# Reading a minibinder interface on the RsbRB STAS domain

Our target was the STAS domain of the RsbT co-antagonist protein RsbRB from Bacillus subtilis.

Target sequence: SSPVITLSKSTALLPLVGDIDTERAKFILENTLQACAKRRVEHLLIDLSGVVVVDTMVAHQIFKLIEALNLIGVRSTLSGIRPEIAQTAVQLGIDFSNITIKTNLAQALNYH

Starting binder sequence: MSKNEKREKLAKEMAKKSKGMNEEELKQFLIDILKEKADPDLADDYVEGLFADGEVNKKVKKNPEILLKRIFLFVGLLIKAAQ

This is the structural model for those sequences.
């Protein structure tokens, strides 16, 4: 599993590491939404530096998580997007319009 | 101007500056931009990924304007991420 880590009163971290299949992605989505709602976080940092392979279903689940978080007032910042994910983003035509991106987690931690 | 409008404008500017370039010239154009404005260590890898052939890329290649727009928008995202 990928636990949601409290960083401050308003900010949490979701570190994604390793291979993520569709079933694991769905559990992460649900668990993260529940944790953010219960803790009343305002910002979620999602770090992808440990993820090298992303298929279309996993990418879709991450996007759905970001949308759901936005609906409950939680802003998301992605960090650590690897070159392999660039190929998937172009292939899928992913719209990053509501997503803040930082080069790495250190930059994301300094952003807010 | 919104963040999305700024990314769209940057993508249009890259398309304008790169008009007439072949694929090798376009890759180098984007590599140079990313080395200067985003991630010099991974610039080559990002551009290789953006132009990589795959099952979805083969289908989208029939519509090269769409593919190039997505590539330019992603390059703009990497530039913004580095700011």
């Amino acid at each position: 599993s990928s636990p949601v880590i409290t960083l401050s009163k308003s900010t949490a971290l979701l570190p994604l590491v390793g291979d993520i299949d569709t079933e694991r992605a769905k559990f992460i989505l649900e668990n993260t939404l529940q944790a953010c709602a219960k803790r009343r976080v305002e910002h979620l940092l999602i770090d992808l530096s440990g993820v090298v392979v992303v298929d279309t279903m996993v990418a879709h689940q991450i996007f759905k998580l970001i949308e759901a978080l936005n609906l409950i007032g939680v802003r998301s910042t992605l960090s650590g997007i690897r070159p392999e994910i660039a190929q998937t983003a172009v292939q899928l035509g992913i719209d990053f319009s509501n997503i803040t991106i930082k080069t790495n987690l250190a930059q994301a931690l300094n952003y807010h | 101007m919104s963040k999305n409008e700024k990314r769209e404008k940057l993508a249009k500017e890259m398309a304008k500056k790169s008009k007439g370039m072949n694929e090798e010239e376009l890759k180098q154009f984007l590599i140079d931009i990313l080395k200067e404005k985003a991630d010099p260590d991974l610039a080559d890898d990002y551009v290789e990924g953006l132009f990589a052939d795959g099952e979805v890329n083969k289908k989208v290649k029939k519509n090269p304007e769409i593919l190039l727009k997505r590539i330019f928008l992603f390059v703009g995202l990497l530039i913004k991420a580095a700011q």

Every structure here was predicted and every effect computed by comparing predicted interfaces; nothing was measured.

## Helix 5 and its neighbours

We began with L67->F, in binder helix 5, where the leucine rested against target V90. The variant's predicted grip loosened sharply, so the starting design remained the parent, our best design so far. The phenylalanine found no lasting contact, and binder R70 lost its hydrogen bond to the backbone of target V90. Binder L50 and A52 also came away from the target, although a few contacts formed elsewhere. The ring was probably too bulky for the leucine's space.

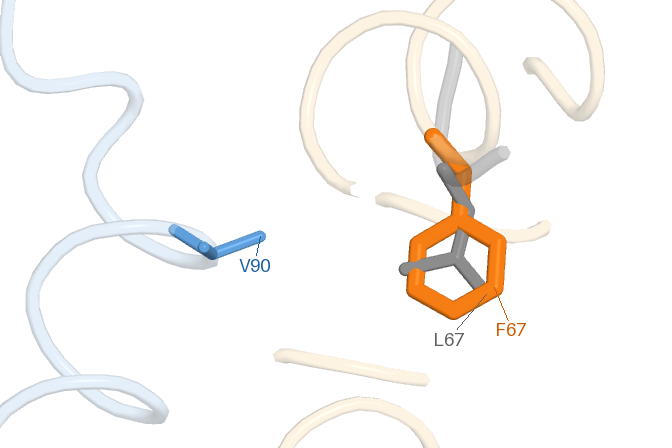
L67->F beside target V90, with the old side chain in gray, the new one in orange and the target in blue. The close-ups each come from a single predicted structure, whose polar contacts are dashed; the text counts only contacts that most of the models share.

Next came L42->M + A52->H + A81->T + A82->N. Loop residue L42 lay against target P83, and A52, in helix 3, against target Q87. In helix 5, A81 nestled against target I101 and K102 and hydrogen-bonded through its backbone to target T103, which A82 grazed. This binder was expected to bind far less avidly than the parent. It could not be placed reliably on the target, so no contact told us which mutation was responsible.

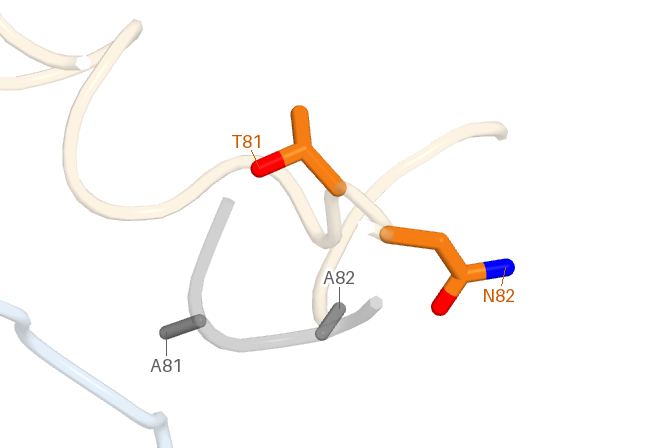
A81->T + A82->N, with the parent laid onto the new pose and no target residue near enough to draw.

Then we had R70->W on its own. This helix 5 arginine hydrogen-bonded to the backbone of target V90 and Q91 while leaning on V90 and G93. With tryptophan in place, the modelled binder appeared to underperform the parent badly, and its position became uncertain. Arginine can donate hydrogen bonds to several backbone carbonyls at once, an arrangement that a rigid indole with a single donor probably could not reproduce.

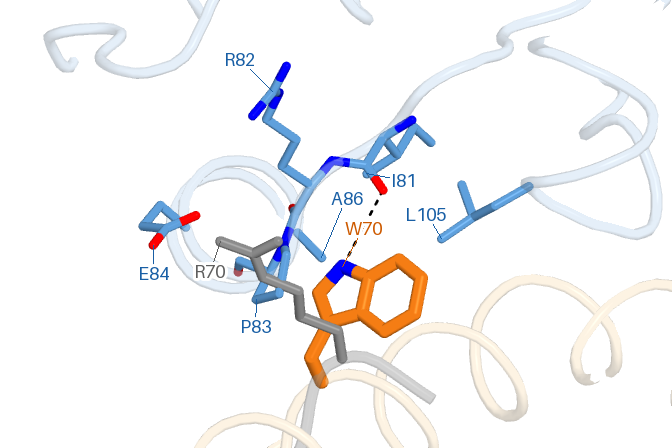
R70->W, with the parent laid onto the new pose, near target I81, R82, P83, E84, A86 and L105.

The following candidate carried D53->L + N57->L + A81->V + A82->L. D53, in helix 3, brushed target Q87, loop residue N57 lay against target Q91, and the two alanines sat by target T103. Versus the parent, it was predicted to bind far worse, with no dependable pose. Both candidates that had enlarged A81 and A82 fared poorly, hinting at limited room there, though each carried other mutations.

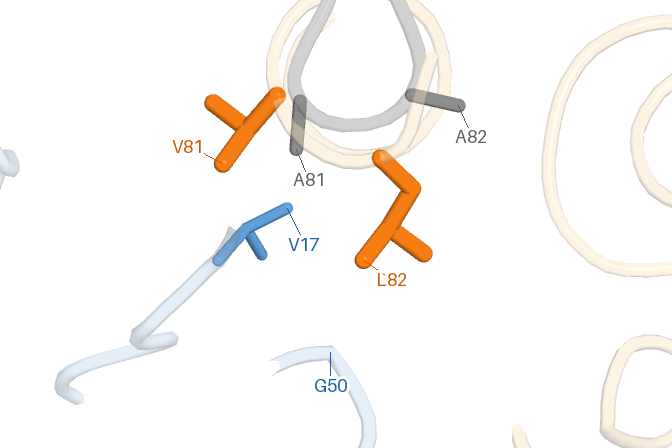
A81->V + A82->L, with the parent laid onto the new pose, near target V17 and G50.

## Helix 3 and the target helix from P83 to Q91

We turned to N4->E + D45->E + Y46->F + N57->W. N4, in helix 1, skimmed target S97, and N57 met target Q91. In helix 3, D45 touched target P83, while Y46 covered target R82 and P83 and hydrogen-bonded to the backbone of target I81. By the prediction, this binder might well have bound just as before, and the parent stayed.

F46 kept the ring packing and reached target A86, but lacked the hydroxyl for the hydrogen bond. E45 only grazed target P83, W57 had no stable partner, and E4 brought its negative charge near target D95. New hydrogen bonds from binder G49 and D53 to target Q87 and Q91 may have offset those costs.

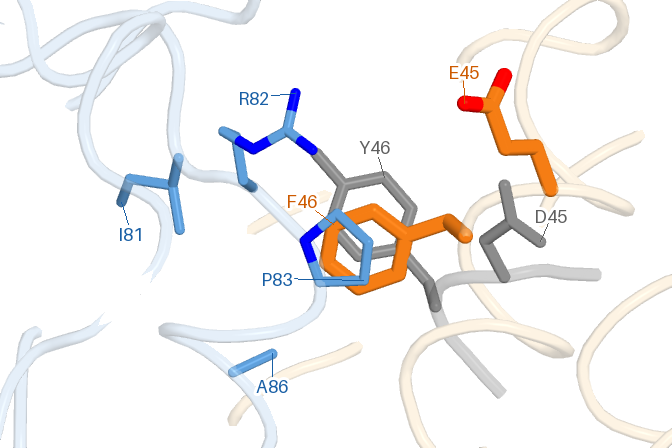
Y46->F + D45->E beside target I81, R82, P83 and A86.

What about a single methyl group, G49->A? The glycine, in helix 3, made only glancing contact with target P83 and Q87. Where this mutation was made, predicted affinity climbed, and the candidate became the parent. A49 settled against target P83, and neighbouring binder L50 now reached target V90. The methyl plausibly filled a small gap beside the proline, and alanine may also have steadied the helix.

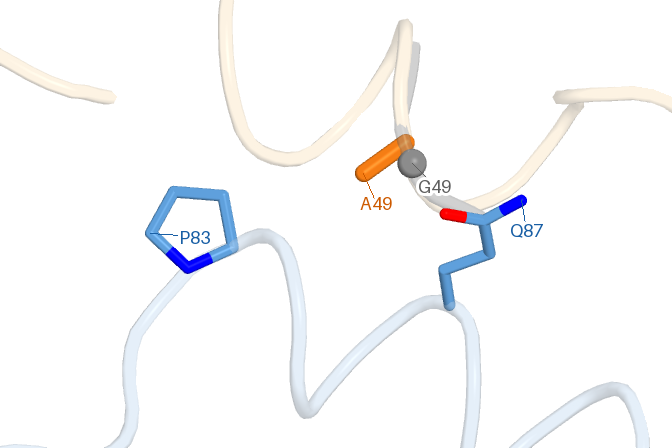
G49->A beside target P83 and Q87.

On that parent came L30->V + A49->I + A52->K + K80->Q. L30, in helix 2, had no regular target contact, and A49 sat on target P83. A52 lightly touched target Q87 and Q91, as K80 in helix 5 did target I101. The computed grip loosened greatly, and no trustworthy pose emerged. Isoleucine might have overfilled the space that suited alanine, but its effect could not be separated from the others.

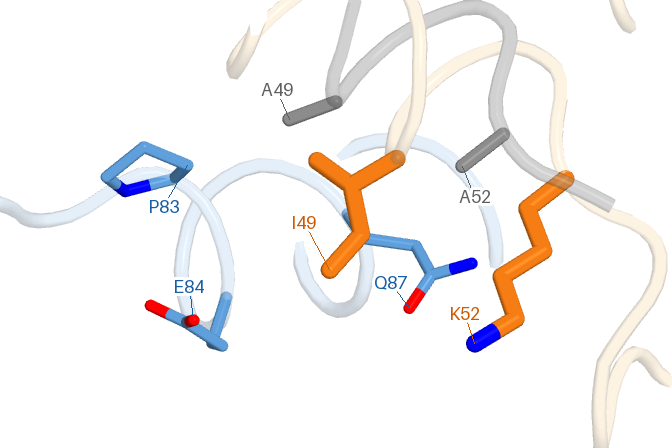
A49->I + A52->K beside target P83, E84 and Q87.

N57->W then came alone, replacing the loop asparagine that lay against target Q91. This binder was expected to bind about as avidly as the parent, which we kept. The tryptophan again found no steady partner, and binder R70 lost its bond to target V90. However, binder D53 and K59 gained hydrogen bonds to target Q87 and Q91, so nearby polar groups seemed able to compensate.

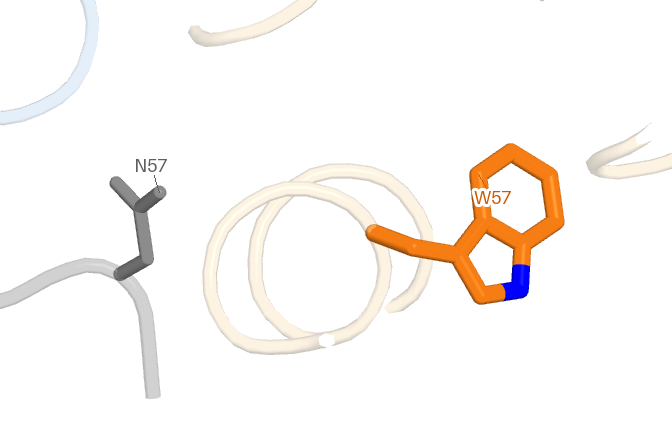
N57->W, with the parent laid onto the new pose and no target residue near enough to draw.

Next was A52->K + D53->V + K59->E + L68->K. A52 and D53 both skimmed target Q87 and Q91, whereas K59 in helix 4 and L68 in helix 5 had no consistent target contact. With these in place, the modelled binder appeared to outbind the parent, and all four mutations were carried forward.

V53 now fitted against target Q87, V90 and Q91. K52 only brushed target Q87, and E59 and K68 made no lasting contact. Elsewhere, binder R7 gained a hydrogen bond to the backbone of target F96, while binder I71 and F74 gave up some packing. Valine's nonpolar fit against the target helix was the most visible explanation, but it was never tested alone.

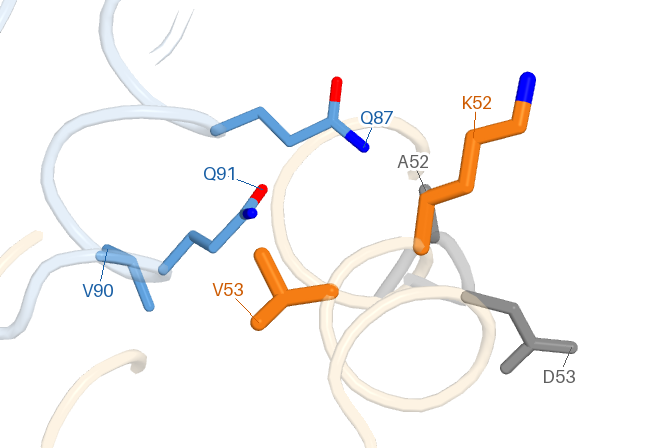
D53->V + A52->K, with the parent laid onto the new pose, beside target Q87, V90 and Q91.

## The loops and helix ends

We moved to R7->N + K52->N + V56->H + A81->K. R7, in helix 1, lay against target F96 and bonded to its backbone. K52 grazed target Q87, V56 at the end of helix 3 grazed target Q87 and Q91, and A81 held the target stretch from I101 to T103. Versus the parent, this candidate was predicted to bind far worse.

N52 kept its light touch, but N7, H56 and K81 all lacked stable contacts, and a few gains elsewhere did not rescue the design. Losing the packing and hydrogen bonds at binder positions 7 and 81 together was a likely cause.

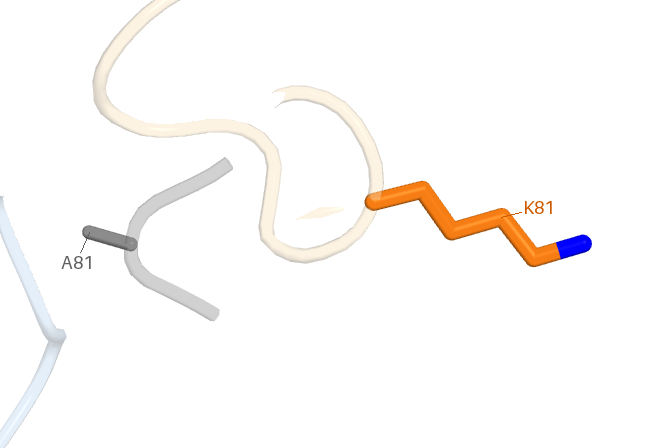
A81->K, with the parent laid onto the new pose and no target residue near enough to draw.

L42->R changed a loop leucine that by now scarcely reached target P83. With it, the modelled binder might well have bound just as before, so the parent stood. R42 approached the similarly charged target R82, and binder R7 lost its bond to target F96, while the backbone of binder Q83 gained one to target K102. Perhaps a flexible side chain at the rim could tolerate the repulsion.

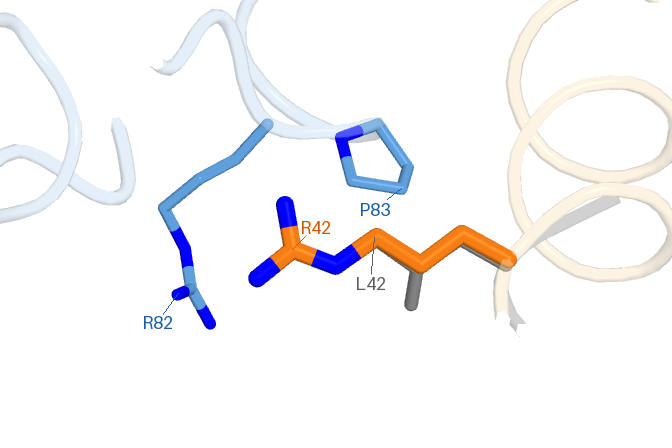
L42->R beside target R82 and P83.

Then came N57->D, at a loop asparagine that in this parent only brushed target Q91. With that substitution, computed affinity climbed slightly, and the candidate became the parent. D57 both rested against target Q91 and hydrogen-bonded to it, and binder R7 regained contact with target S97. A carboxylate is a good acceptor for a glutamine amide, which may explain the small gain.

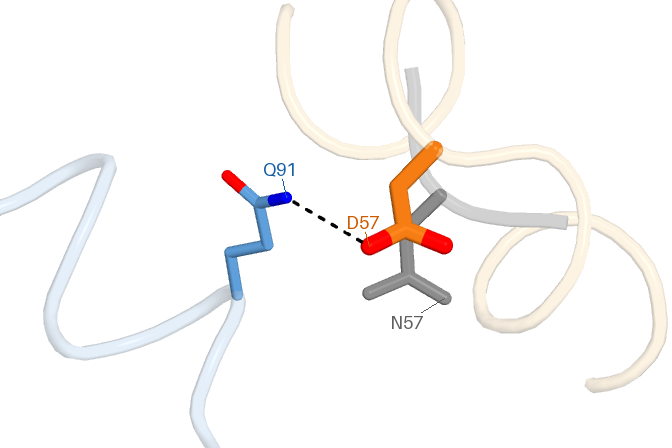
N57->D beside target Q91.

At the binder's C terminus we had Q83->W, where the glutamine made marginal contact with target K102. The variant's predicted grip loosened. W83 bonded to target K102 through its backbone, but the ring gained no packing, and binder F74 came off target F96. That loss had also occurred in a candidate that matched its parent, so the contacts did not fully explain the decline.

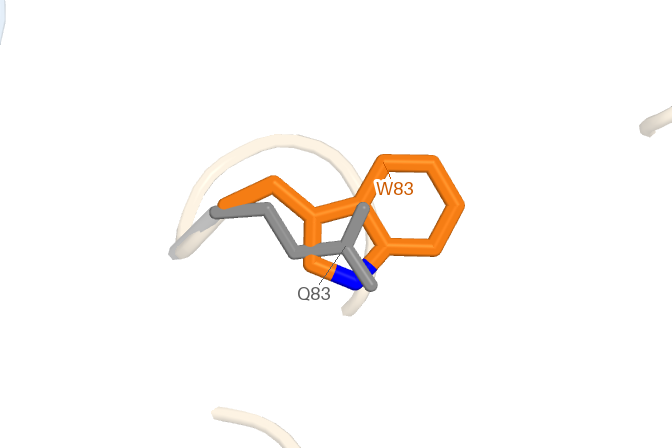
Q83->W, with no target residue near enough to draw.

V56->T put a hydroxyl on the helix 3 residue that skimmed target Q87. This binder was expected to bind as avidly as the parent, and the mutation was not kept. T56 made the same faint contact, while binder R7 and Q83 added hydrogen bonds to target S97 and K102. Threonine has nearly the shape of valine, and polarity probably mattered little so near the edge.

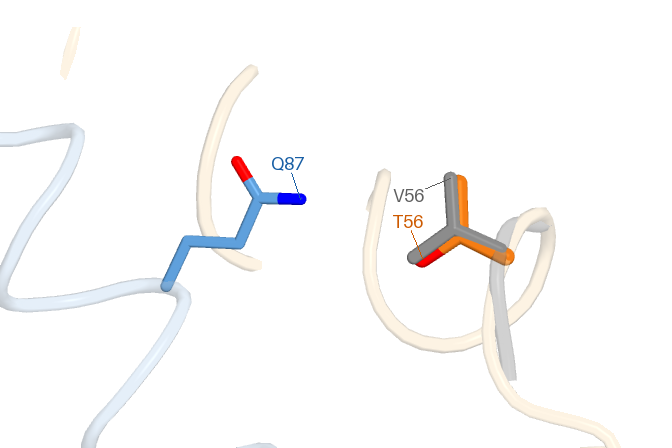
V56->T beside target Q87.

## Across the face of helices 3 and 5

Next, D45->L removed a negative charge from helix 3, where the aspartate lay against target P83. With leucine in place, the binder appeared in the prediction to underperform the parent. L45 still met target P83, but binder V53 lost its packing with target Q87 and V90, and the backbone of binder K52 bonded to target Q87 and Q91. Helix 3 may have shifted. Since glutamate had been tolerated in a combination, an acidic residue possibly suited this spot.

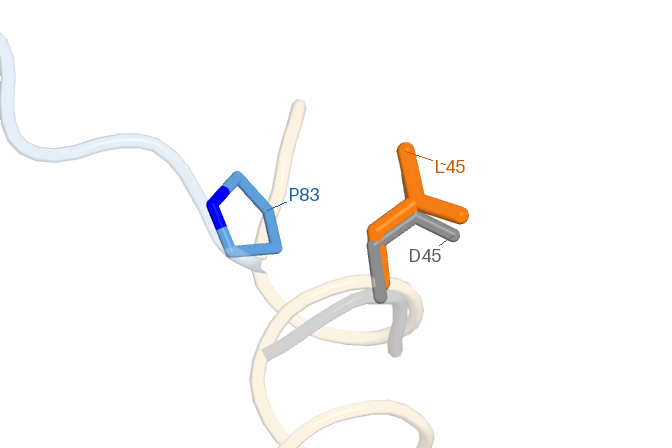
D45->L beside target P83.

Another candidate combined D39->N + D45->M + K52->W + R70->N. Loop residue D39 grazed target T103, D45 and K52 rested on target P83 and Q87, and R70 held the backbone of target V90 and Q91. Versus the parent, it was computed to bind far worse, and it could not be positioned with confidence. Asparagine was probably too short to replace the arginine, consistent with the sensitivity seen for R70->W, though the other mutations could have contributed.

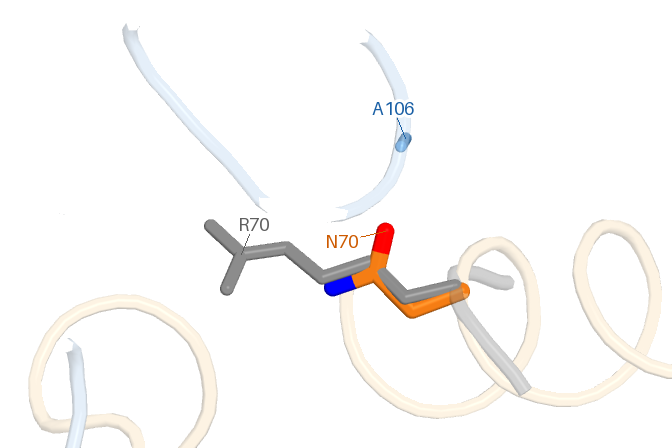
R70->N, with the parent laid onto the new pose, near target A106.

With V56->S, we returned to the valine that lightly touched target Q87. By the prediction, this binder might well have bound just as before, and the parent was retained. S56 brushed target Q87 and Q91, again suggesting an undemanding position. Binder D57 lost its hydrogen bond to target Q91 at no evident cost, which cautioned us against leaning heavily on that bond.

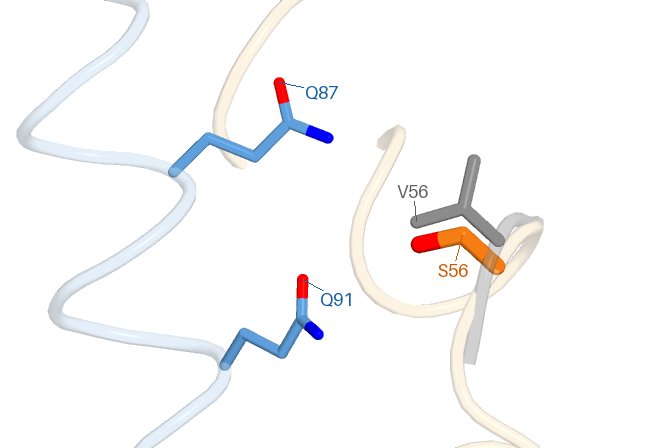
V56->S beside target Q87 and Q91.

Then we had A49->I + V53->T + D57->N + V60->Q. A49 sat on target P83, and V53 on target Q87, V90 and Q91. D57 bonded to target Q91, which V60 in helix 4 just reached. Where these mutations were made, predicted affinity fell steeply.

I49 spread over target P83, E84 and Q87, and Q60 bonded to the backbone of target V90 and Q91. But T53 retained only target Q91, and N57 lost the hydrogen bond. The new contacts apparently could not make up for weaker packing at position 53 or possible crowding at 49, though neither cause was isolated.

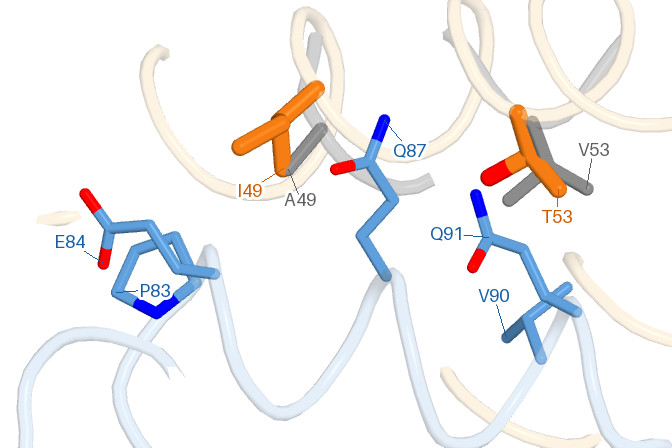
A49->I + V53->T beside target P83, E84, Q87, V90 and Q91.

We also examined N4->S + Y46->L + F74->W + L77->E. N4 hydrogen-bonded to target S97, and Y46 bonded to the backbone of target I81 while covering P83 and A86. In helix 5, F74 pressed against target A86, V90 and F96, and L77 against target F96 and I101. The modelled grip loosened drastically, leaving no reliable pose. Removing the tyrosine, enlarging F74 and putting a charge on a nonpolar patch could each have done harm.

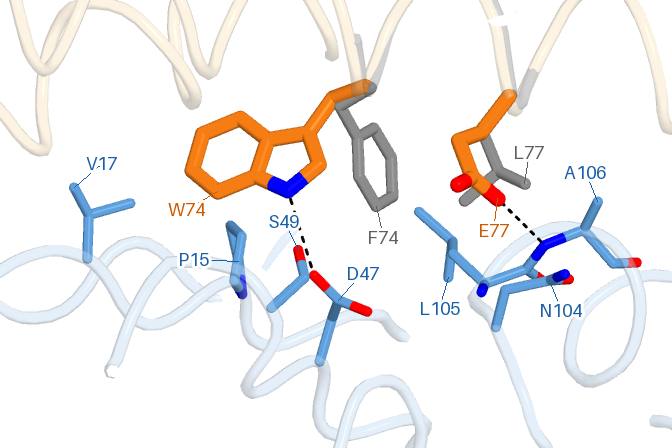
F74->W + L77->E, with the parent laid onto the new pose, near target P15, V17, D47, S49, N104, L105 and A106.

## The whole interface

The best design overall was the parent established by N57->D. It carried G49->A + A52->K + D53->V + N57->D + K59->E + L68->K, had a confidently modelled interface, and was predicted to bind far better than the start.

Final binder sequence: MSKNEKREKLAKEMAKKSKGMNEEELKQFLIDILKEKADPDLADDYVEALFKVGEVDKEVKKNPEILKKRIFLFVGLLIKAAQ

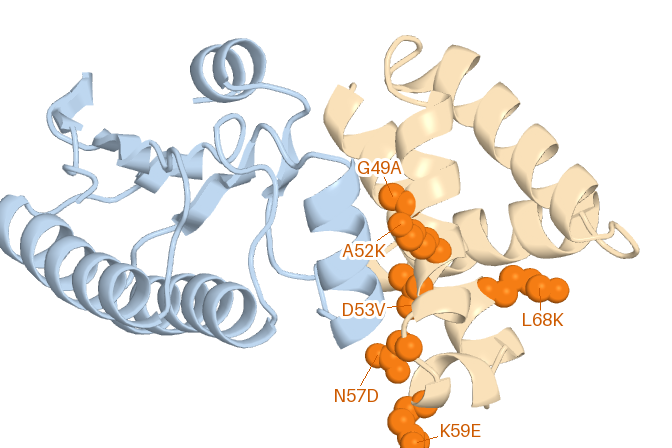
The final complex, with the target in pale blue, the binder in pale orange and side chains that differ from the start as orange spheres.

So what did this target want? The predictions favored a closely fitted nonpolar face over target P83, A86, V90, F96 and I101. Binder helix 3 supplied a small alanine at 49, leucine at 50 and valine at 53, while helix 5 supplied F74 and L77. Of these, only A49 was tested alone; the case for the others rested on contacts and combined mutations.

Around that face, the predictions favored hydrogen bonds to the target's backbone: binder R70 to V90 and Q91, binder Y46 to I81, binder R7 to F96, and a small binder A81 to T103. R70 had the clearest support, whereas the Y46 hydroxyl was dispensable in one combination. Aspartate was preferred to leucine at binder position 45 and helped slightly at 57, and positions 42 and 56 tolerated the mutations made there singly.

The predictions disfavored aromatic replacements at binder positions 67, 70 and 83, along with combinations that enlarged A49 or A81, made V53 polar, or put a charge at 77. On this surface, they favored side chains sized to the available space over added bulk.